# Side-chain swaps in a minibinder against a Micrococcales cupin protein

The target is an (S)-ureidoglycine aminohydrolase cupin domain-containing protein from Micrococcales.

Target sequence: MSAGGESAADEAAAVTGAGGVTGMQPGSVVHARGASLSHEPVEGWQKVSGEPTTAAHELGAFAGTEFGLWEMSAGSMLDVEADEVFLVIGGTATVEFLEPELPSIDLEPGSIVRLGEGMRTRWTVTGAPLRKLYVVEGGE

Starting binder sequence: QKKKKSREELKKELKKLFEEMWRIYREMEKNPDSGESSAELRKEFYRLQQEFLEIRREIRKMQ

Folding the sequences together gives this model.
Amino acid sequence: MSAGGESAADEAAAVTGAGGVTGMQPGSVVHARGASLSHEPVEGWQKVSGEPTTAAHELGAFAGTEFGLWEMSAGSMLDVEADEVFLVIGGTATVEFLEPELPSIDLEPGSIVRLGEGMRTRWTVTGAPLRKLYVVEGGE
Amino acid sequence: QKKKKSREELKKELKKLFEEMWRIYREMEKNPDSGESSAELRKEFYRLQQEFLEIRREIRKMQ
């Protein structure tokens, strides 16, 4: 982990700050499980229970999409979703769909989920942290 | 966008948008399928939602 941990940190720094170029370039790699993410408390309007924190780190853009890593600590929060696909890298959680009302889903590593823009959800993380790779429509 | 806003200013806008979306949503629940006023409420709701998501994306880029 020592070499991998430093490599992951270096890769993240290079992607986000390398001389005015942002985002992963062709040929680069990020090791998603080991990447360090900076958490902040969820906003007051999001908090349902516990003291959850989240982190989001954009890794890059490709073919009209943006992709990156997102993580949530133990607790429950409300969210409004983007049009999105994500893959769970680690952790466990339940997502309840409040609008539209749909059956809740349980997440585990390897889960692939499709979210529609504007879905209102409640996330409850029980096997913290829940980390996902997300892909969303690019900016503009 | 004309002038750059701070991350904290964007967070305040996001909270305000969430609260307004919630207010409109509750109004739509009280008056489902009420014709033109319902259509206008849905239109305003979706406009706010799009702005909300755009601002949240911007905030995440300011890491």

All structures and binding outcomes described here are computational predictions, and none has been measured.

## 1. p.Lys15Glu + p.Phe18Met + p.Phe52Trp + p.Gln63His

In the starting binder, the initial reference, Lys15, Phe18 and Phe52 rest against target Trp45, and both phenylalanines also touch target Val80. Binder Gln63 hydrogen-bonds to the backbone of target Ala56. Once these swaps are introduced, the predicted interaction weakens. The variant cannot be placed reliably and is set aside. Reshaping both aromatic residues may spoil the fit around Trp45, but no single swap can be blamed.

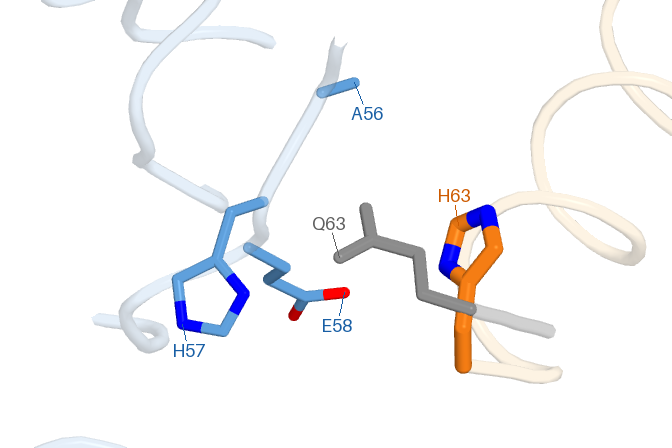
Close-up of p.Gln63His, with the old side chain gray, the new one orange, and target Ala56, His57 and Glu58 blue. Throughout, dashed lines are the polar contacts of just the one model drawn; the discussion ignores those that don't recur across predictions.

## 2. p.Phe18Tyr

Phe18, in the binder's first helix, lies against target Trp45 and Val80. With p.Phe18Tyr, predicted binding comes out stronger, and this variant becomes the reference. Tyrosine keeps both contacts, while binder Leu14 slips back from Trp45. The ring presumably preserves the hydrophobic fit, but the added hydroxyl has no evident partner, so the contacts do not explain the gain.

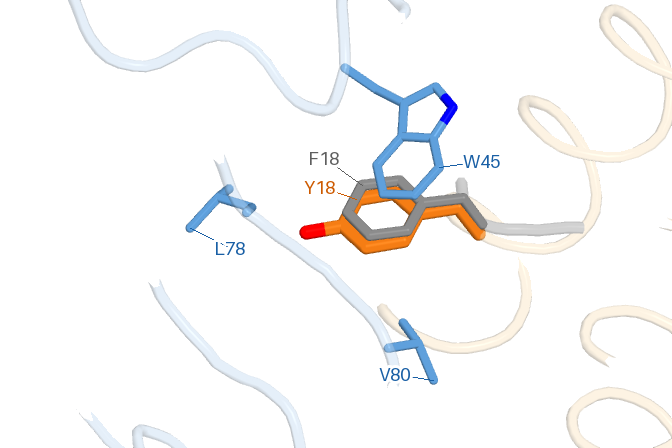
Close-up of p.Phe18Tyr with target Trp45, Leu78 and Val80.

## 3. p.Lys15Glu

Binder Lys15, also in the first helix, leans on target Trp45. The sequence containing p.Lys15Glu is expected to bind about as tightly as the reference, which stands. Glutamate still touches Trp45, and binder Trp22 picks up a contact with target Arg120. The contact at position 15 probably depends on the side chain's carbon stem more than its charge.

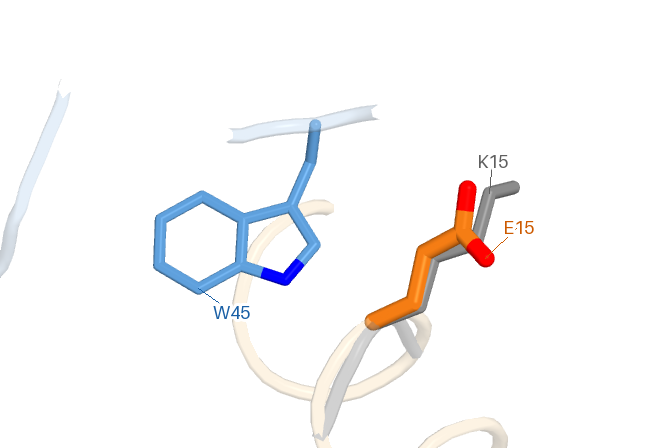
Close-up of p.Lys15Glu with target Trp45.

## 4. p.Phe52Ile

From the binder's second helix, Phe52 meets target Trp45 and Val80. In the model, p.Phe52Ile strongly disfavors binding, and it is discarded. No dependable binding arrangement emerges. Isoleucine is hydrophobic too, but it is shorter and branched, and probably cannot cover the surface that the flat ring does.

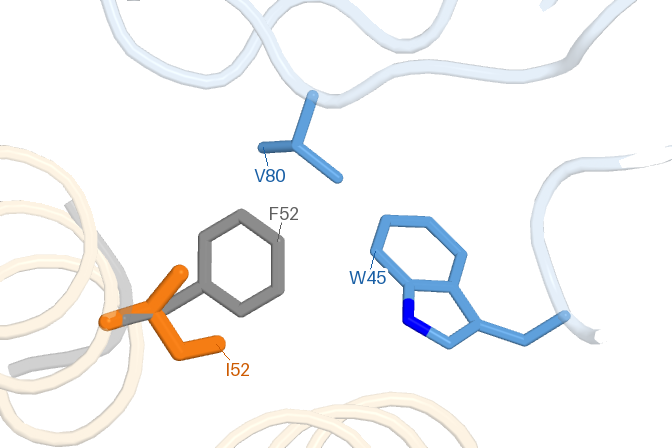
Close-up of p.Phe52Ile, laid onto the earlier design's pose, with target Trp45 and Val80.

## 5. p.Tyr18Val

Binder Tyr18 shares target Trp45 and Val80 with binder Phe52. The p.Tyr18Val variant is predicted to be sharply affinity-reducing, so tyrosine stays. The position of the binder becomes uncertain. Valine likely leaves a gap where the ring sat, and its branching near the backbone also suits a helix poorly.

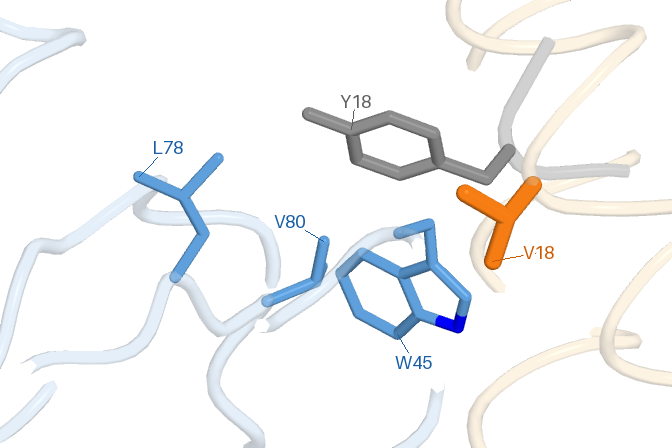
Close-up of p.Tyr18Val with target Trp45, Leu78 and Val80.

## 6. p.Phe45Asn + p.Arg56Ala + p.Arg60Met + p.Gln63Lys

Binder Phe45 touches target Arg120, and binder Arg56 forms a salt bridge with target Asp79 and a hydrogen bond to the target's Val80 backbone. Binder Arg60 rests on target Ala56, whose backbone bonds to binder Gln63. Once these swaps are made, the computed interaction weakens greatly, and none is kept. No trustworthy complex results. Removing two arginines near an acidic surface could contribute, although the individual effects cannot be separated.

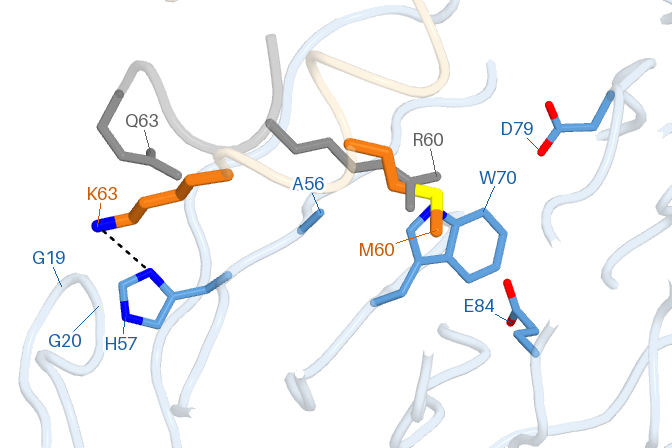
Close-up of p.Arg60Met + p.Gln63Lys with nearby target residues, including Ala56, His57, Trp70, Asp79 and Glu84.

## 7. p.Tyr18Ile

This swap places isoleucine where binder Tyr18 contacts target Trp45 and Val80. With p.Tyr18Ile, modelled binding is far weaker than for the reference, which is retained. The binder again lacks a well-defined placement. Since phenylalanine and tyrosine both serve here, while valine and isoleucine do not, the site seems to need a ring's reach and flat face.

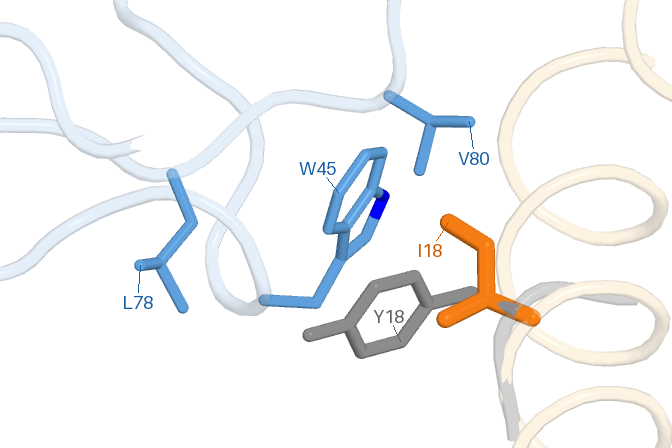
Close-up of p.Tyr18Ile, laid onto the earlier design's pose, with target Trp45, Leu78 and Val80.

## 8. p.Leu14Ala + p.Leu53Ile + p.Arg56Ser + p.Arg60Lys

Binder Leu14 only grazes target Trp45, while binder Leu53 touches target Val80, Ala82 and Glu117. Binder Arg56 engages target Asp79 and the Val80 backbone, and binder Arg60 lies on target Ala56. The sequence with these swaps is predicted to bind with roughly unchanged tightness and is not adopted.

Binder Ala14 and Ser56 make no lasting contact, Ile53 keeps only target Glu117, and Lys60 stays on target Ala56. Binder Gln63 gains a hydrogen bond to the backbone of target Ser38 and a contact with target Ala55. These gains may offset the losses, and the Asp79 salt bridge appears dispensable in this combination.

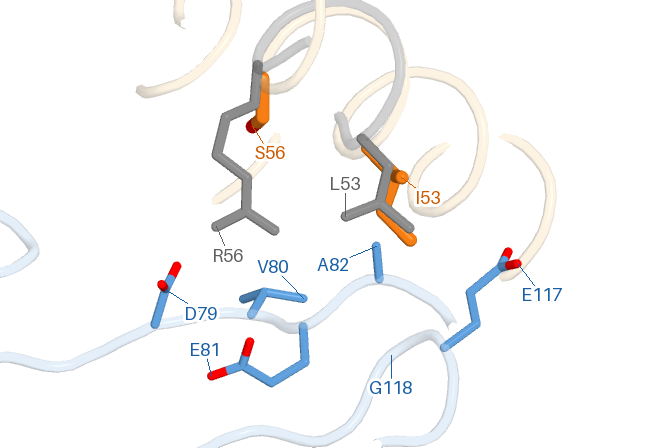
Close-up of p.Leu53Ile + p.Arg56Ser with target residues including Asp79, Val80, Ala82 and Glu117.

## 9. p.Lys11Ile

Lys11, in the binder's first helix, forms salt bridges with Glu40 and Glu43 in a target loop. The p.Lys11Ile swap is computed to disfavor binding heavily and is dropped. The model no longer settles on a complex. Isoleucine cannot pair with either carboxylate, so the swap probably removes an electrostatic anchor.

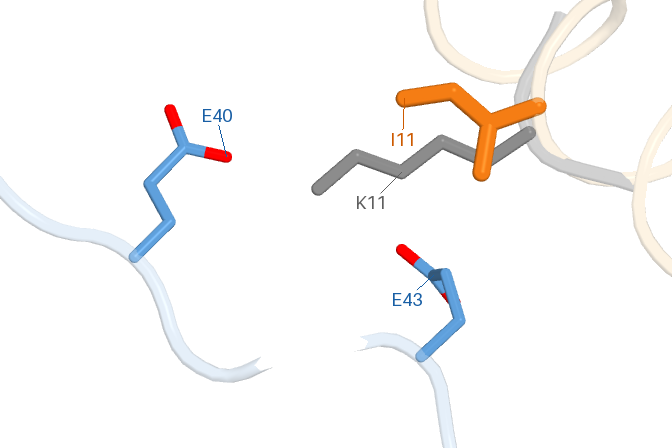
Close-up of p.Lys11Ile with target Glu40 and Glu43.

## 10. p.Arg56Lys

Arg56, in the binder's second helix, pairs with target Asp79 and hydrogen-bonds to the backbone of target Val80. The prediction classes p.Arg56Lys as strongly affinity-enhancing, and this variant becomes the reference.

Lysine preserves both interactions. One helical turn away, binder Arg60 gains salt bridges with target Glu58 and Glu66 and a hydrogen bond to target Tyr134, while binder Phe45 loses target Arg120. The smaller charged group may let the helix settle so that Arg60 reaches these partners, which would place much of the benefit beyond the swapped residue.

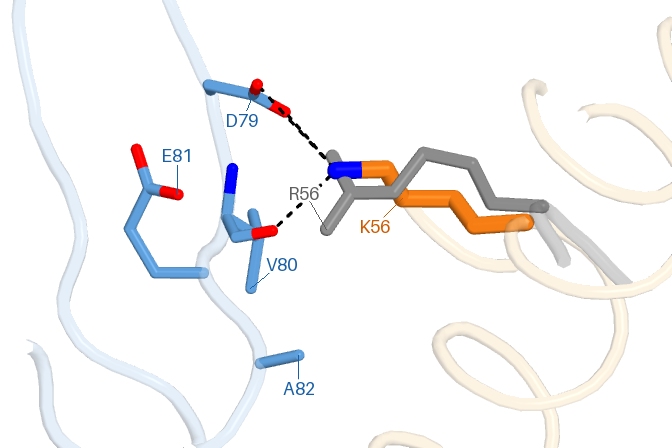
Close-up of p.Arg56Lys with target Asp79, Val80, Glu81 and Ala82.

## 11. p.Lys56Trp

Binder Lys56 now holds target Asp79 and the Val80 backbone. Once p.Lys56Trp is introduced, the predicted interaction weakens severely, so lysine remains. No convincing bound arrangement is found. Serine was tolerated here in a combined variant, which suggests that the indole's bulk matters in addition to the lost charge.

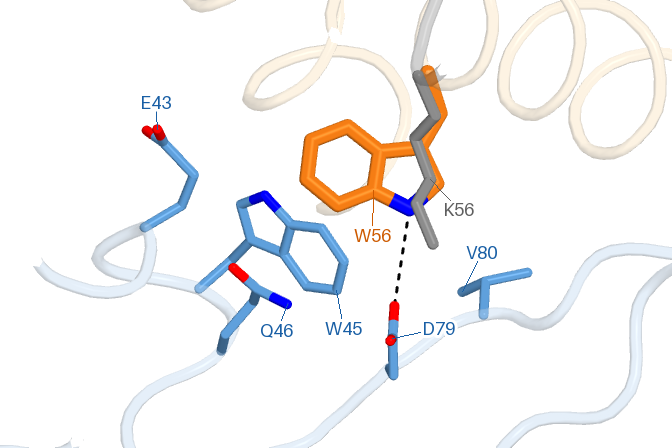
Close-up of p.Lys56Trp with target Glu43, Trp45, Gln46, Asp79 and Val80.

## 12. p.Leu14Gln

Binder Leu14 makes only glancing contact with target Trp45. With p.Leu14Gln, computed binding is about equal to that of the reference, which is unchanged. Glutamine brushes Trp45 just as lightly, so this position is probably too peripheral for hydrophobicity to matter much.

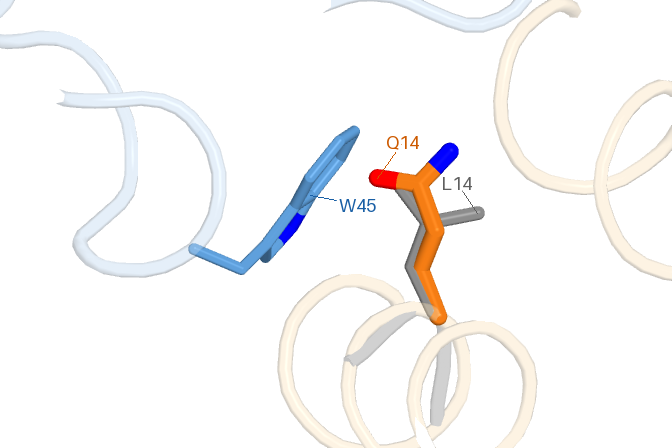
Close-up of p.Leu14Gln with target Trp45.

## 13. p.Lys5Met

Lys5 sits in the binder's N-terminal loop, with no persistent partner on the target. The sequence containing p.Lys5Met is expected to bind about as tightly as the reference and is not carried forward. Methionine finds no partner either, which likely explains why losing this charge has little effect.

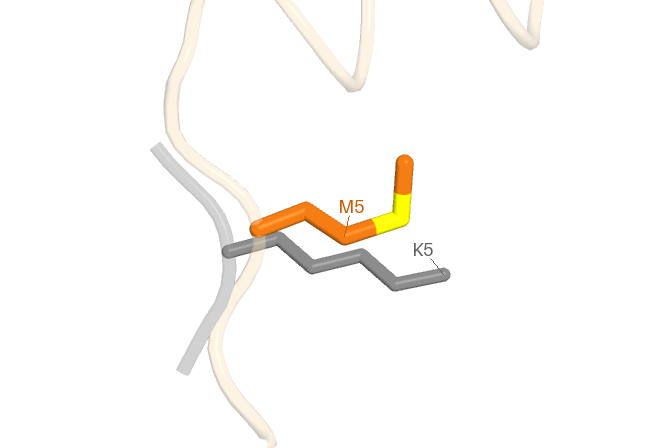
Close-up of p.Lys5Met, with no target residue near enough to be drawn.

## 14. p.Lys4Asn + p.Leu14Gln + p.Trp22Glu + p.Glu58Leu

Binder Lys4 and Glu58 have no regular contact with the target. Binder Leu14 skims target Trp45, and binder Trp22 skims target Arg120. Together, these swaps are predicted to favor binding, and all four enter the reference.

Binder Glu22 forms a salt bridge with target Arg120, whereas binder Asn4 and Leu58 remain out of contact and Gln14 stays marginal. The new charge pair is a plausible explanation, especially as p.Leu14Gln alone was neutral. However, no variant isolates it, and removing an acid at binder position 58 might also help near an acidic target.

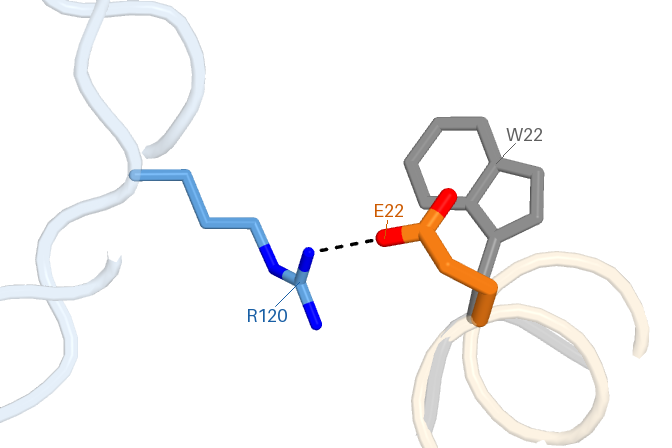
Close-up of p.Trp22Glu with target Arg120.

## 15. p.Arg26Asp

Arg26 lies in the binder's first helix and does not consistently reach the target. The p.Arg26Asp variant is predicted to be essentially affinity-neutral, and the reference stands. Aspartate is likewise unengaged, suggesting that charge matters little here without a partner.

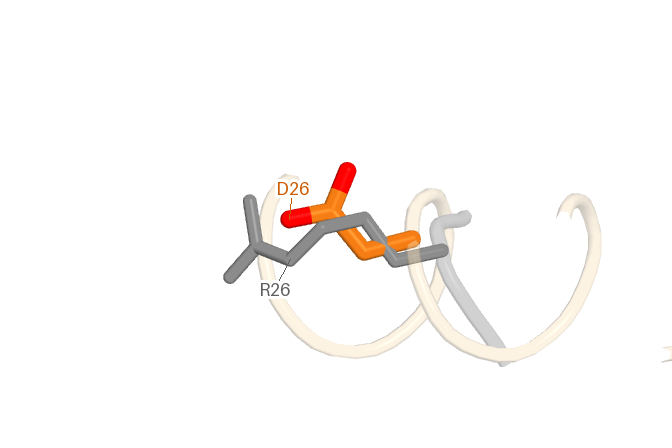
Close-up of p.Arg26Asp, with no target residue near enough to be drawn.

## 16. p.Tyr18Ala + p.Phe52Trp + p.Leu53Pro + p.Arg60Asn

Binder Tyr18 and Phe52 cover target Trp45 and Val80, and binder Leu53 touches target Val80 and Glu117. Binder Arg60 engages target Glu58, Glu66 and Tyr134. Once these swaps are introduced, the modelled interaction weakens drastically, and the variant is rejected. Its placement is unresolved. Alanine removes a ring, tryptophan enlarges another, proline tends to break helices and asparagine cannot form salt bridges, so any of them could contribute.

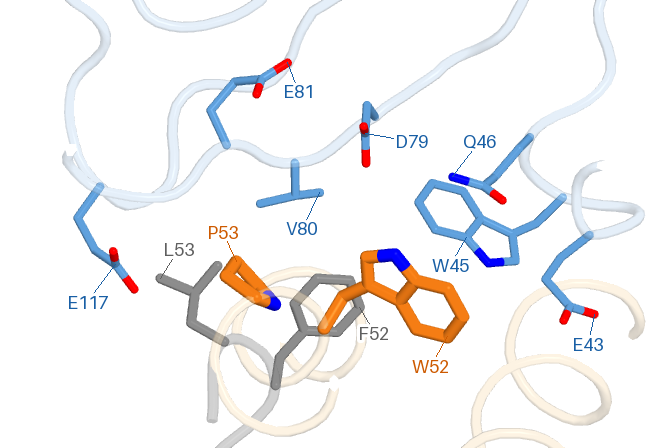
Close-up of p.Leu53Pro + p.Phe52Trp with target residues including Trp45, Asp79, Val80 and Glu117.

## 17. p.Tyr25Phe

Tyr25, in the binder's first helix, rests against target Glu99. With p.Tyr25Phe, predicted binding comes out about level with the reference, so tyrosine is kept. Phenylalanine maintains the contact. Although Tyr25 hydrogen-bonded to Glu99 in the starting design, its hydroxyl seems to add little at this stage.

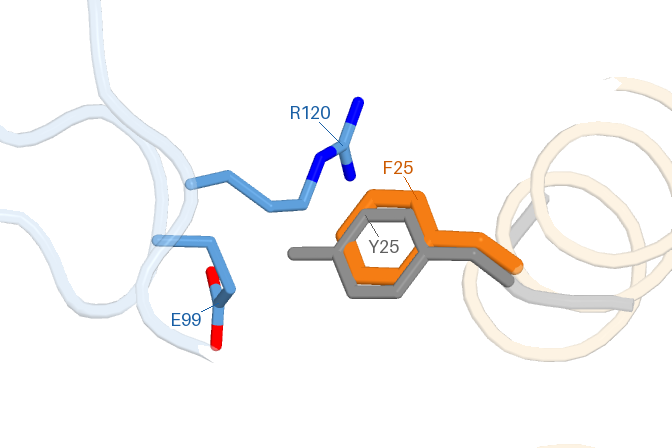
Close-up of p.Tyr25Phe with target Glu99 and Arg120.

## What the target wants from a binder

The best design is variant 14, which carries p.Lys4Asn + p.Leu14Gln + p.Phe18Tyr + p.Trp22Glu + p.Arg56Lys + p.Glu58Leu. It is predicted to bind far better than the starting design, with a confidently modelled interface.

Final binder sequence: QKKNKSREELKKEQKKLYEEMERIYREMEKNPDSGESSAELRKEFYRLQQEFLEIKRLIRKMQ

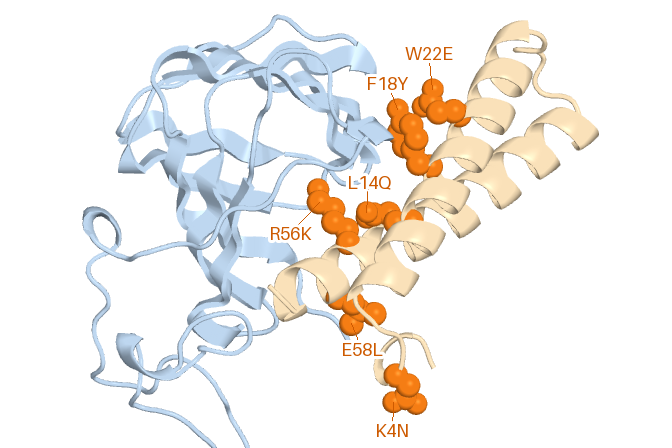
The whole final complex, with the target pale blue, the binder pale orange and the side chains that differ from the start as orange spheres.

The predictions favor two aromatic rings against target Trp45 and Val80, with tyrosine at binder position 18 and phenylalanine at 52. Around them, they favor positive charges facing the target's acids. Binder Lys11 pairs with target Glu40 and Glu43, and lysine outperforms arginine at position 56, opposite target Asp79. Binder Arg60 reaches target Glu58, Glu66 and Tyr134. Binder Arg7, Arg57 and Lys61 also form salt bridges, though they were never varied. Opposite target Arg120, glutamate at binder position 22 appears suitable, on the evidence of a combined variant.

Binder positions 5, 14, 15 and 26 tolerate the swaps tried singly, and position 25 accepts either tyrosine or phenylalanine. The predictions argue against branched aliphatic residues at 18 or 52, an uncharged hydrophobic residue at 11, and a bulky ring at 56.